Q: What is the target?

A: It is Prp, a ribosomal processing cysteine protease from an Oscillospiraceae bacterium, or possibly one domain of it. The site lies almost entirely on its strands.

Q: The target sequence is: MIRVYAWRQADRCRLFVLGHANSGAERDIVCAGVSALTGALVFQAVQSEYCRHTRYRMAPGEIFLSCRGLGDGFETVISGLTAIARQYPAHLQIENAS

The starting design, a 93-residue minibinder, is: SEERRRRSAERLARILRIANEDFPRRVFAAARRLQRLRREGASPEEIARIRREHRNRARAMAESLVRQLEAVPSRVDPARFRERLEMQIEFLD

Co-folded model of the target and the binder:
């Protein structure tokens, strides 16, 4: 099970991703989708001139991001992760406090 | 012995389950409460007090988990384990 925790206050966004997809045929598809979406967000946070105070960690079974200035990119990624969670509820669950 | 090894493996599994499931759930629930209080117009002073209480509680739980981890045989690095728990506490800032 992958668990995603998402939080937004004003222009500050935080994302925490823990765990691994359950074993099975869909594991690789879910892992690839989660990695692509979260990786895109971290990459934007690191490279964008509008992003400030970026902190992140990417390790096996763990992604952490805290950043100001991500804008609507954060919402787009959360929407993508939500779509994956709806299709693969045994592999991915999302909690959003925004 | 095999029995002692089995008991140690069971203790480790419990520690990791708490750290991977209960701890993030508790920290995130606290973050959601702080967000709700902000939306309801709680004073900055009250929000800061409640944040401090949740941070202290989460930090104490993280320290307890690290001490338990150090007491059992495992390949898990205690310093990296502690760091992961502390990063989650940052959701409360």

How do they meet?

A: Binder helices 1 and 3 lie against a target surface where Tyr5, Trp7, Phe16, Leu18 and Phe64 sit among charged residues such as Arg14, Arg57, Glu62 and Glu95. Every structure and binding effect here is computed rather than measured. Each round is built on the best design so far and compared with it.

Q: In binder helix 3, Gln88 rests on target Phe16, and Phe91 on target Trp7, Arg14, Leu15, Phe16 and Phe64. What does Q88D+F91L do to binding?

A: It weakens predicted binding greatly, and no reliable bound arrangement emerges. A charge beside a hydrophobic ring and the loss of a broad aromatic side chain could both contribute.

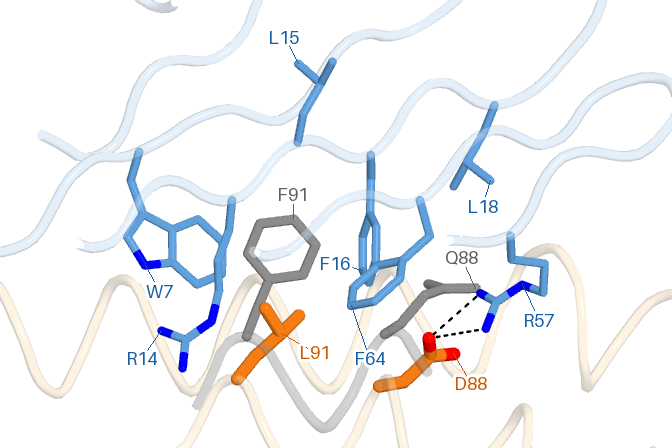
Q88D+F91L near target Trp7, Arg14, Phe16 and Phe64, with old side chains gray, new ones orange and target residues blue. Throughout, dashed lines are the polar contacts of just the one model drawn; the description keeps to bonds found in a majority of the models.

Q: Asp93, at the binder's tail, grazes target Trp7, Arg12 and Arg14. Say what D93N does to the interaction.

A: Nothing notable; the predicted interaction holds. Asn93 only brushes target Trp7, Gln9 and Arg14, so the charge here seems to matter little. The starting design stays.

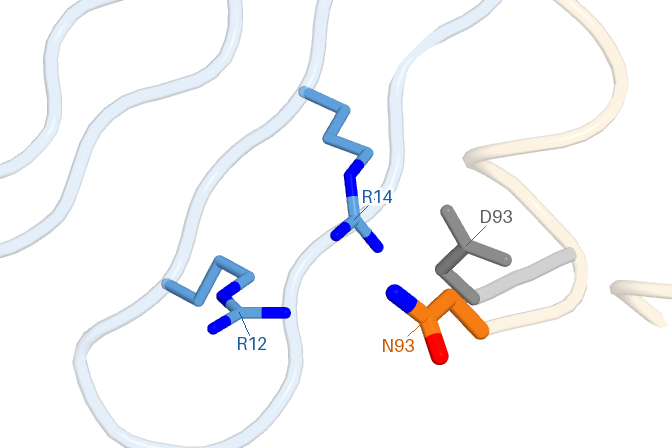
D93N beside target Arg12 and Arg14.

Q: Arg38 in binder helix 1 touches target Gln9, and binder Gln88 touches target Phe16. I'm worried R38S+Q88Y might wreck binding. Should I be?

A: Yes, binding is predicted to worsen. Ser38 loses hold of the target, while Tyr88 adds bulk without finding a partner beyond target Phe16. Either could be responsible.

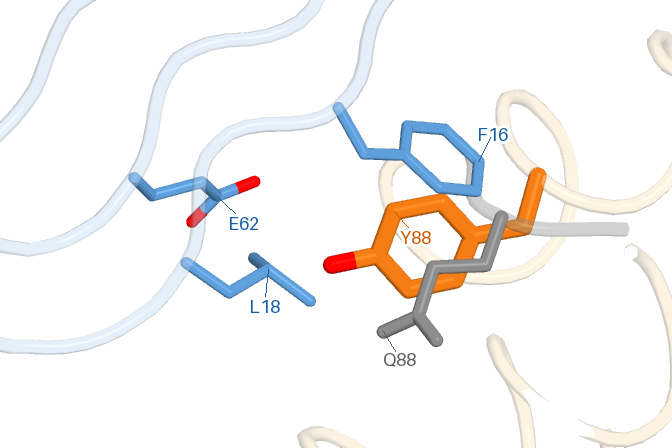
Q88Y with target Phe16, Leu18 and Glu62.

Q: Arg32 in binder helix 1 forms a salt bridge with target Glu95 and touches target Ala97; binder Asp93 has only glancing contacts. What consequence does R32N+D93F have?

A: Predicted binding becomes weaker. Asn32 still meets target Ala97, but the salt bridge is gone, and Phe93 finds no lasting partner. The lost charge pair is a plausible cause, though not an isolated one.

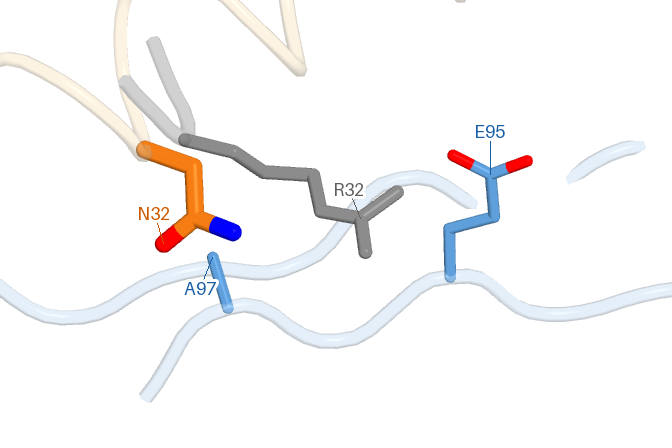
R32N next to target Glu95 and Ala97.

Q: I'm thinking about R38H+Q88D, again replacing the binder's contacts with target Gln9 and Phe16. Worth it?

A: Probably not; binding is predicted to fall sharply, and the binder cannot be placed with confidence. Both pairs containing Q88D behave this way, suggesting that a carboxylate is costly to shield from water beside target Phe16.

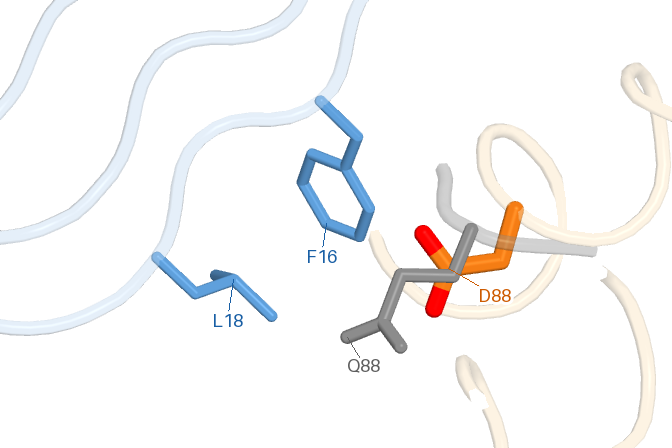
Q88D near target Phe16 and Leu18.

Q: Arg25 in binder helix 1 just skims target Tyr5. Is R25E worth synthesizing if my goal is tighter binding?

A: Probably not; predicted binding looks unchanged. Glu25 makes only faint contact with target Arg3 and Tyr5, and is likely too peripheral for the charge reversal to count.

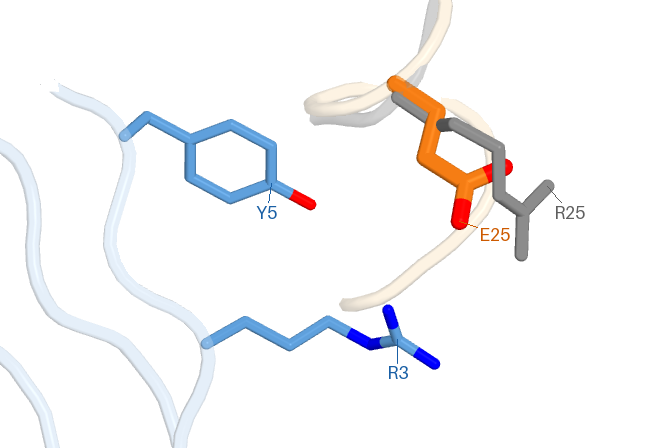
R25E with target Arg3 and Tyr5.

Q: Binder Arg38 meets target Gln9, and binder Phe91 nestles among target Trp7, Arg14, Leu15, Phe16 and Phe64. What does R38G+F91Y do to binding?

A: It weakens predicted binding severely. Gly38 is out of contact, and Tyr91 keeps the old partners except target Leu15. Glycine may destabilize the helix, or the added hydroxyl may suit this largely hydrophobic spot poorly.

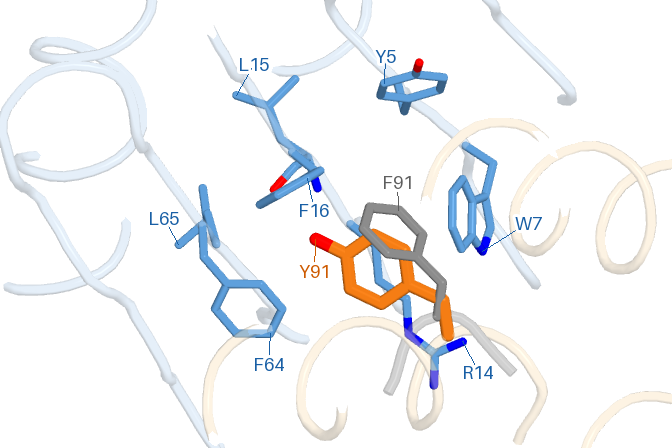
F91Y among target Tyr5, Trp7, Arg14, Leu15, Phe16 and Phe64.

Q: In binder helix 3, Arg84 lies against target Phe16 and Glu62, and Met87 against target Arg57 and Phe64. Say what R84F+M87R does to the interaction.

A: It tightens the predicted interaction and becomes the best design so far. Phe84 adds target Leu18 to the old contacts. Arg87 lies along target Phe16 and Phe64 and forms a salt bridge with target Glu62, although it sits near the like charge of target Arg57, whose bridge to binder Glu83 disappears. The pair plausibly puts a ring on the hydrophobic patch and a positive charge where it can reach the acid.

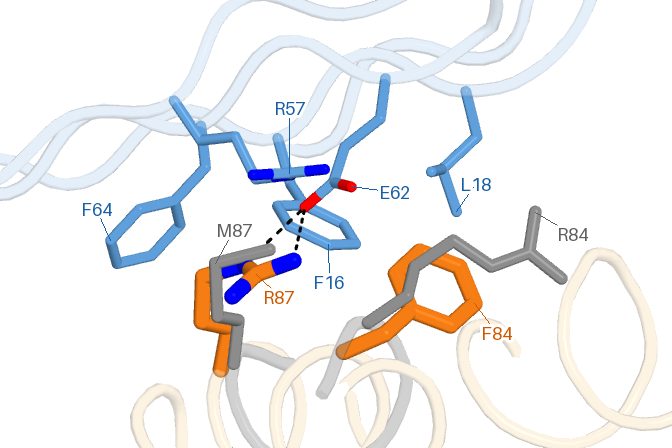
R84F+M87R with target Phe16, Leu18, Arg57, Glu62 and Phe64.

Q: Arg39 in binder helix 1 grazes target Ser98, and binder Phe84 covers target Phe16, Leu18 and Glu62. Should I worry that R39V+F84K might wreck binding?

A: Yes, binding is predicted to worsen greatly. Val39 has no stable contact, and Lys84 retains only target Glu62. Uncovering target Phe16 and Leu18 probably contributes.

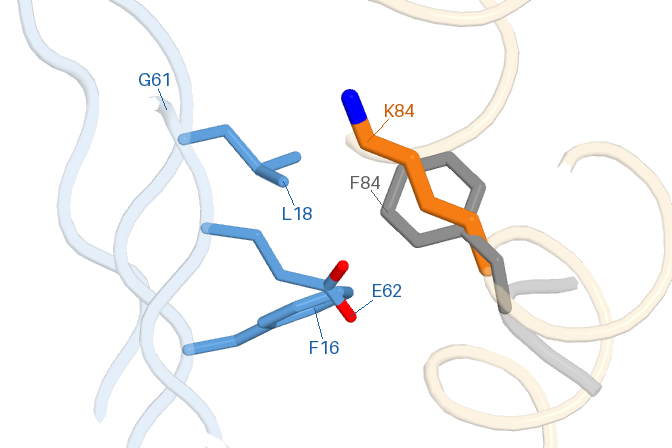
F84K near target Phe16, Leu18 and Glu62.

Q: Binder Gln88 still rests on target Phe16. What consequence does Q88A have for binding?

A: Predicted binding becomes stronger, and the substitution is carried forward. Ala88 touches the same ring, so no new partner explains the gain. A small, nonpolar, helix-friendly residue may simply fit better here than glutamine, aspartate or tyrosine.

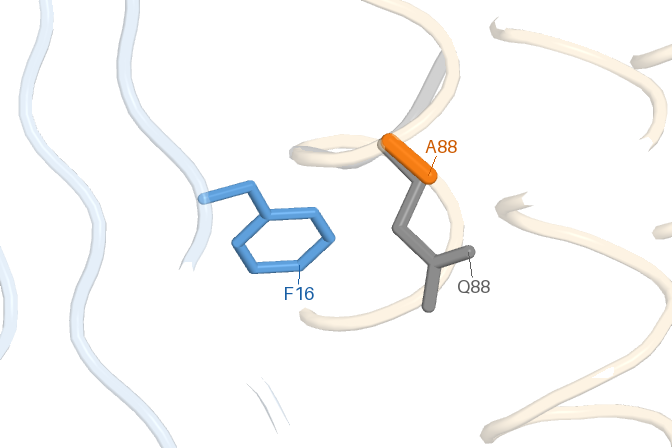
Q88A against target Phe16.

Q: In binder helix 1, Phe28 now spans target Tyr5, Ala6, Glu95, Asn96 and Ala97, and Arg39 hydrogen-bonds to the backbone of target Ser98. Is F28A+R39K worth it?

A: Probably not; a steep fall in binding is predicted. Ala28 reaches only target Tyr5, Lys39 loses the hydrogen bond, and binder Gln35 lets go of target Trp7 and Ala97. Helix 1 appears to lose much of its grip.

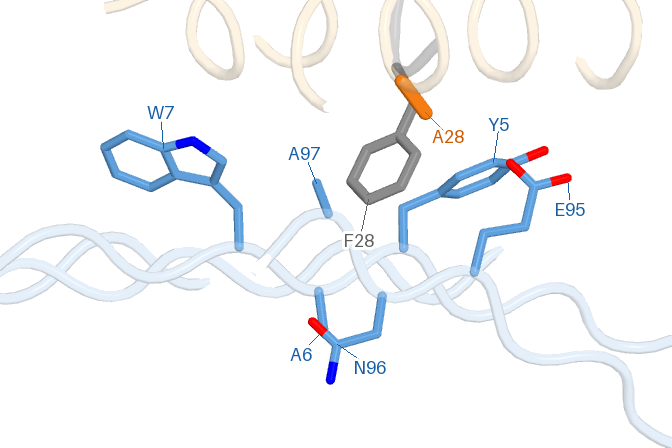
F28A with target Tyr5, Trp7, Glu95, Asn96 and Ala97.

Q: Binder Phe28 links target Tyr5 to the strand around Asn96, and binder Phe84 covers target Phe16, Leu18 and Glu62. Is F28T+F84R worth synthesizing for tighter binding?

A: No, it is predicted to bind far worse. Arg84 keeps the same partners, but Thr28 holds only target Tyr5 and Ala97, and binder Gln35 again loses contacts. That points toward position 28 without clearing position 84.

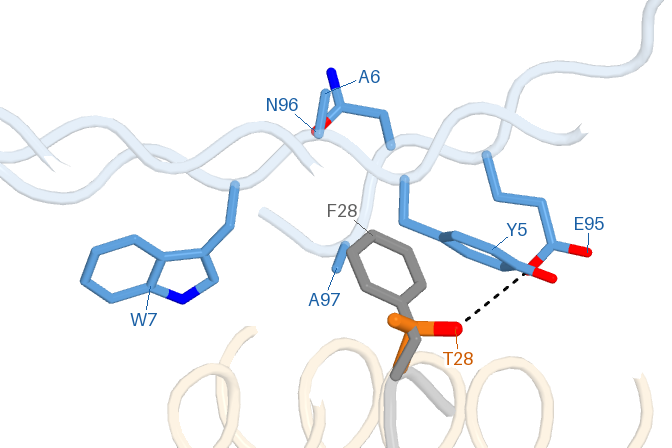
F28T beside target Tyr5, Ala6, Glu95, Asn96 and Ala97.

Q: The binder's own Arg57, in helix 2, has no persistent contact with the target. What does R57E do to binding?

A: Nothing notable; predicted binding holds steady. Glu57 is equally detached, which probably explains the indifference. The substitution is not kept.

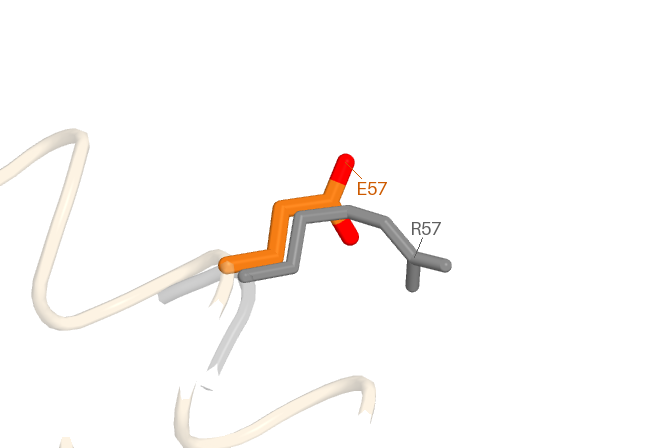
R57E in the binder, with no target residue close enough to draw.

Q: Binder Phe28 lies across target Tyr5 and the Asn96 strand, while binder Arg87 touches target Phe16 and Phe64 and pairs with target Glu62. Say what F28T+R87M does to the interaction.

A: It loosens the predicted interaction drastically, leaving no dependable model of the complex. Removing a ring from helix 1 and a salt bridge from helix 3 may undermine both sides at once.

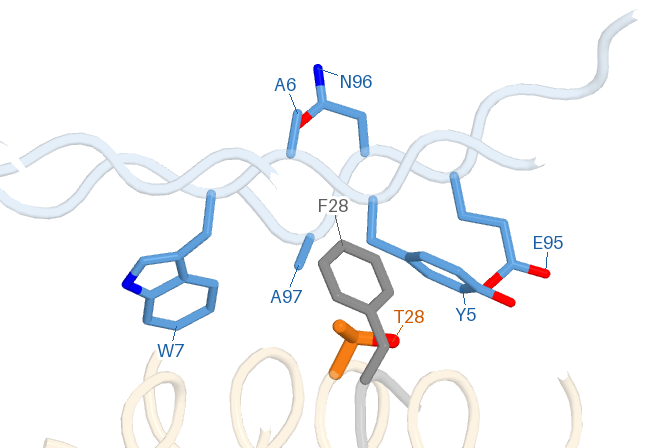
F28T near target Tyr5, Trp7, Glu95 and Ala97.

Q: F28S alone replaces the binder ring that meets target Tyr5, Ala6, Glu95, Asn96 and Ala97. Should I worry about binding?

A: Yes, it is predicted to worsen greatly. Ser28 keeps only target Tyr5, and binder Gln35 slips off target Trp7 and Ala97. This isolates position 28: like alanine and threonine, serine seems too small to bridge the strands and seat the helix.

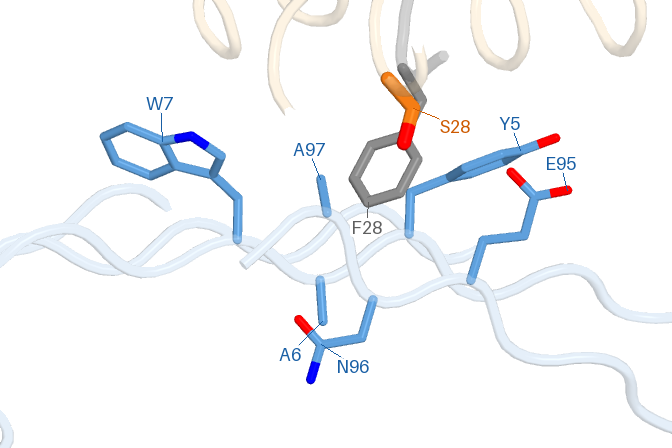
F28S with target Tyr5, Ala6, Glu95, Asn96 and Ala97.

Q: Binder Gln35 touches target Trp7 and Ala97 and hydrogen-bonds to the backbone of target Arg8 and Ala97. Binder Asp93 has a backbone hydrogen bond with target Arg12. What consequence does Q35L+D93N have?

A: Predicted binding becomes stronger, giving a new best design so far. Leu35 sits against target Trp7, Gln9, Ala97 and Ser98, while Asn93 has backbone hydrogen bonds with target Arg12 and Arg14. Binder Arg32 also gains a bond to the backbone of target Asn96. Since D93N alone is neutral in the starting design, leucine's nonpolar packing is the likelier source, though Q35L is not tested alone.

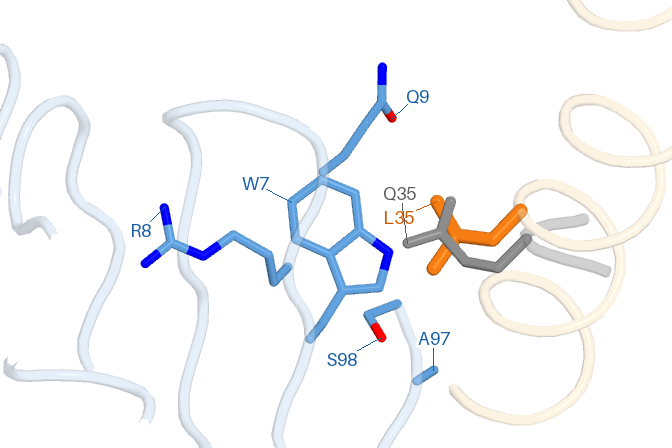
Q35L among target Trp7, Arg8, Gln9, Ala97 and Ser98.

Q: Binder Leu35 fits among target Trp7, Gln9, Ala97 and Ser98, and binder Arg39 bonds to the target Ser98 backbone. I'm thinking about L35F+R39P. Worth it?

A: Probably not; binding is predicted to drop heavily. Phe35 touches only target Gln9, and Pro39 loses contact. The ring may be too bulky, and proline, lacking a backbone NH, may distort the helix.

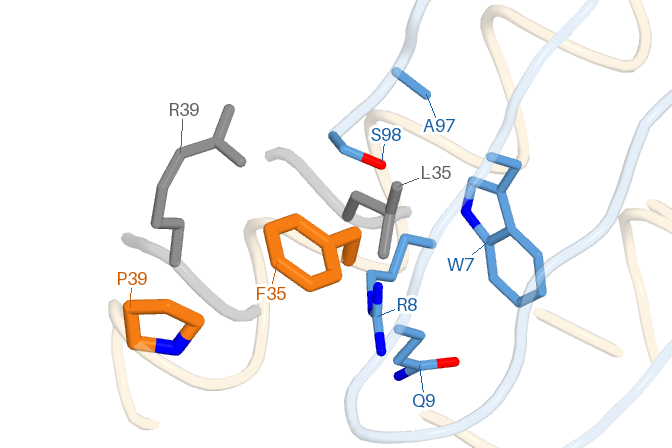
L35F+R39P near target Trp7, Gln9, Ala97 and Ser98.

Q: Binder Phe84 sits on target Phe16, Leu18 and Glu62. Is F84N worth synthesizing for tighter binding?

A: No, it is predicted to bind worse. Asn84 merely brushes target Phe16 and Glu62, and a restored salt bridge between binder Glu83 and target Arg57 does not compensate. Together with the lysine and arginine variants, this suggests the patch prefers a large hydrophobic side chain.

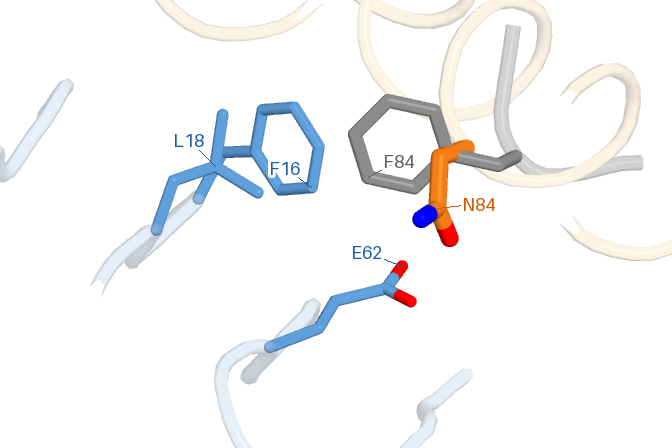
F84N with target Phe16, Leu18 and Glu62.

Q: Binder Ala88 touches target Phe16. What does A88L do to binding?

A: It weakens predicted binding. Leu88 meets the same ring, so the contacts do not explain the loss. Since leucine is also nonpolar, limited room is a reasonable inference.

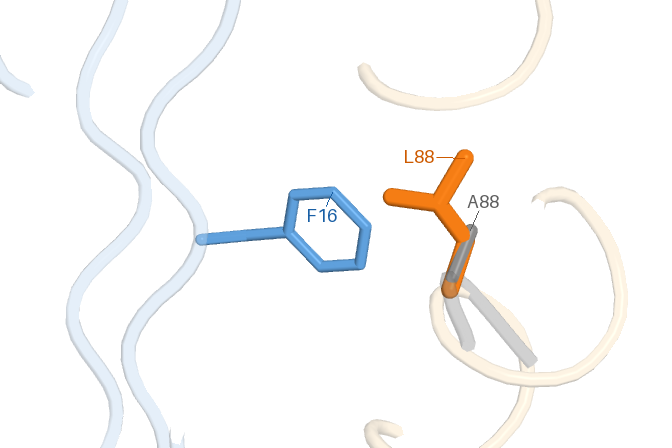
A88L beside target Phe16.

Q: Which design is best overall?

A: The one carrying Q35L+R84F+M87R+Q88A+D93N. It is predicted to bind far better than the start, with a confidently modelled interface.

Its sequence is: SEERRRRSAERLARILRIANEDFPRRVFAAARRLLRLRREGASPEEIARIRREHRNRARAMAESLVRQLEAVPSRVDPARFREFLERAIEFLN

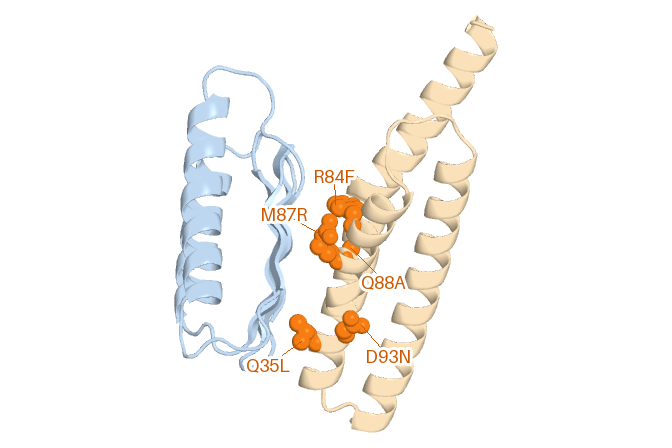
The whole final complex, with the target pale blue, the binder pale orange and side chains that differ from the start as orange spheres.

Q: What does this target want from a binder?

A: The predictions favor hydrophobic anchors on both contacting helices, edged by polar contacts. On binder helix 1, that means Phe28 bridging target Tyr5 and the Asn96 strand, and probably leucine at 35 against target Trp7 and Ala97. On helix 3, it means Phe84 over target Phe16 and Leu18, and a small alanine at 88. Binder Phe91, beside target Trp7 and Phe16, also looks worth keeping, as do the salt bridges from binder Arg32 to target Glu95 and binder Arg87 to target Glu62, though these three are only changed in pairs.

The predictions disfavor small residues at binder position 28, polar ones at 84, and bulky or acidic ones at 88. Paired substitutions also caution against glycine or proline in helix 1. Reversing charges at binder positions 25 or 57, at the rim or away from the site, offers no predicted gain.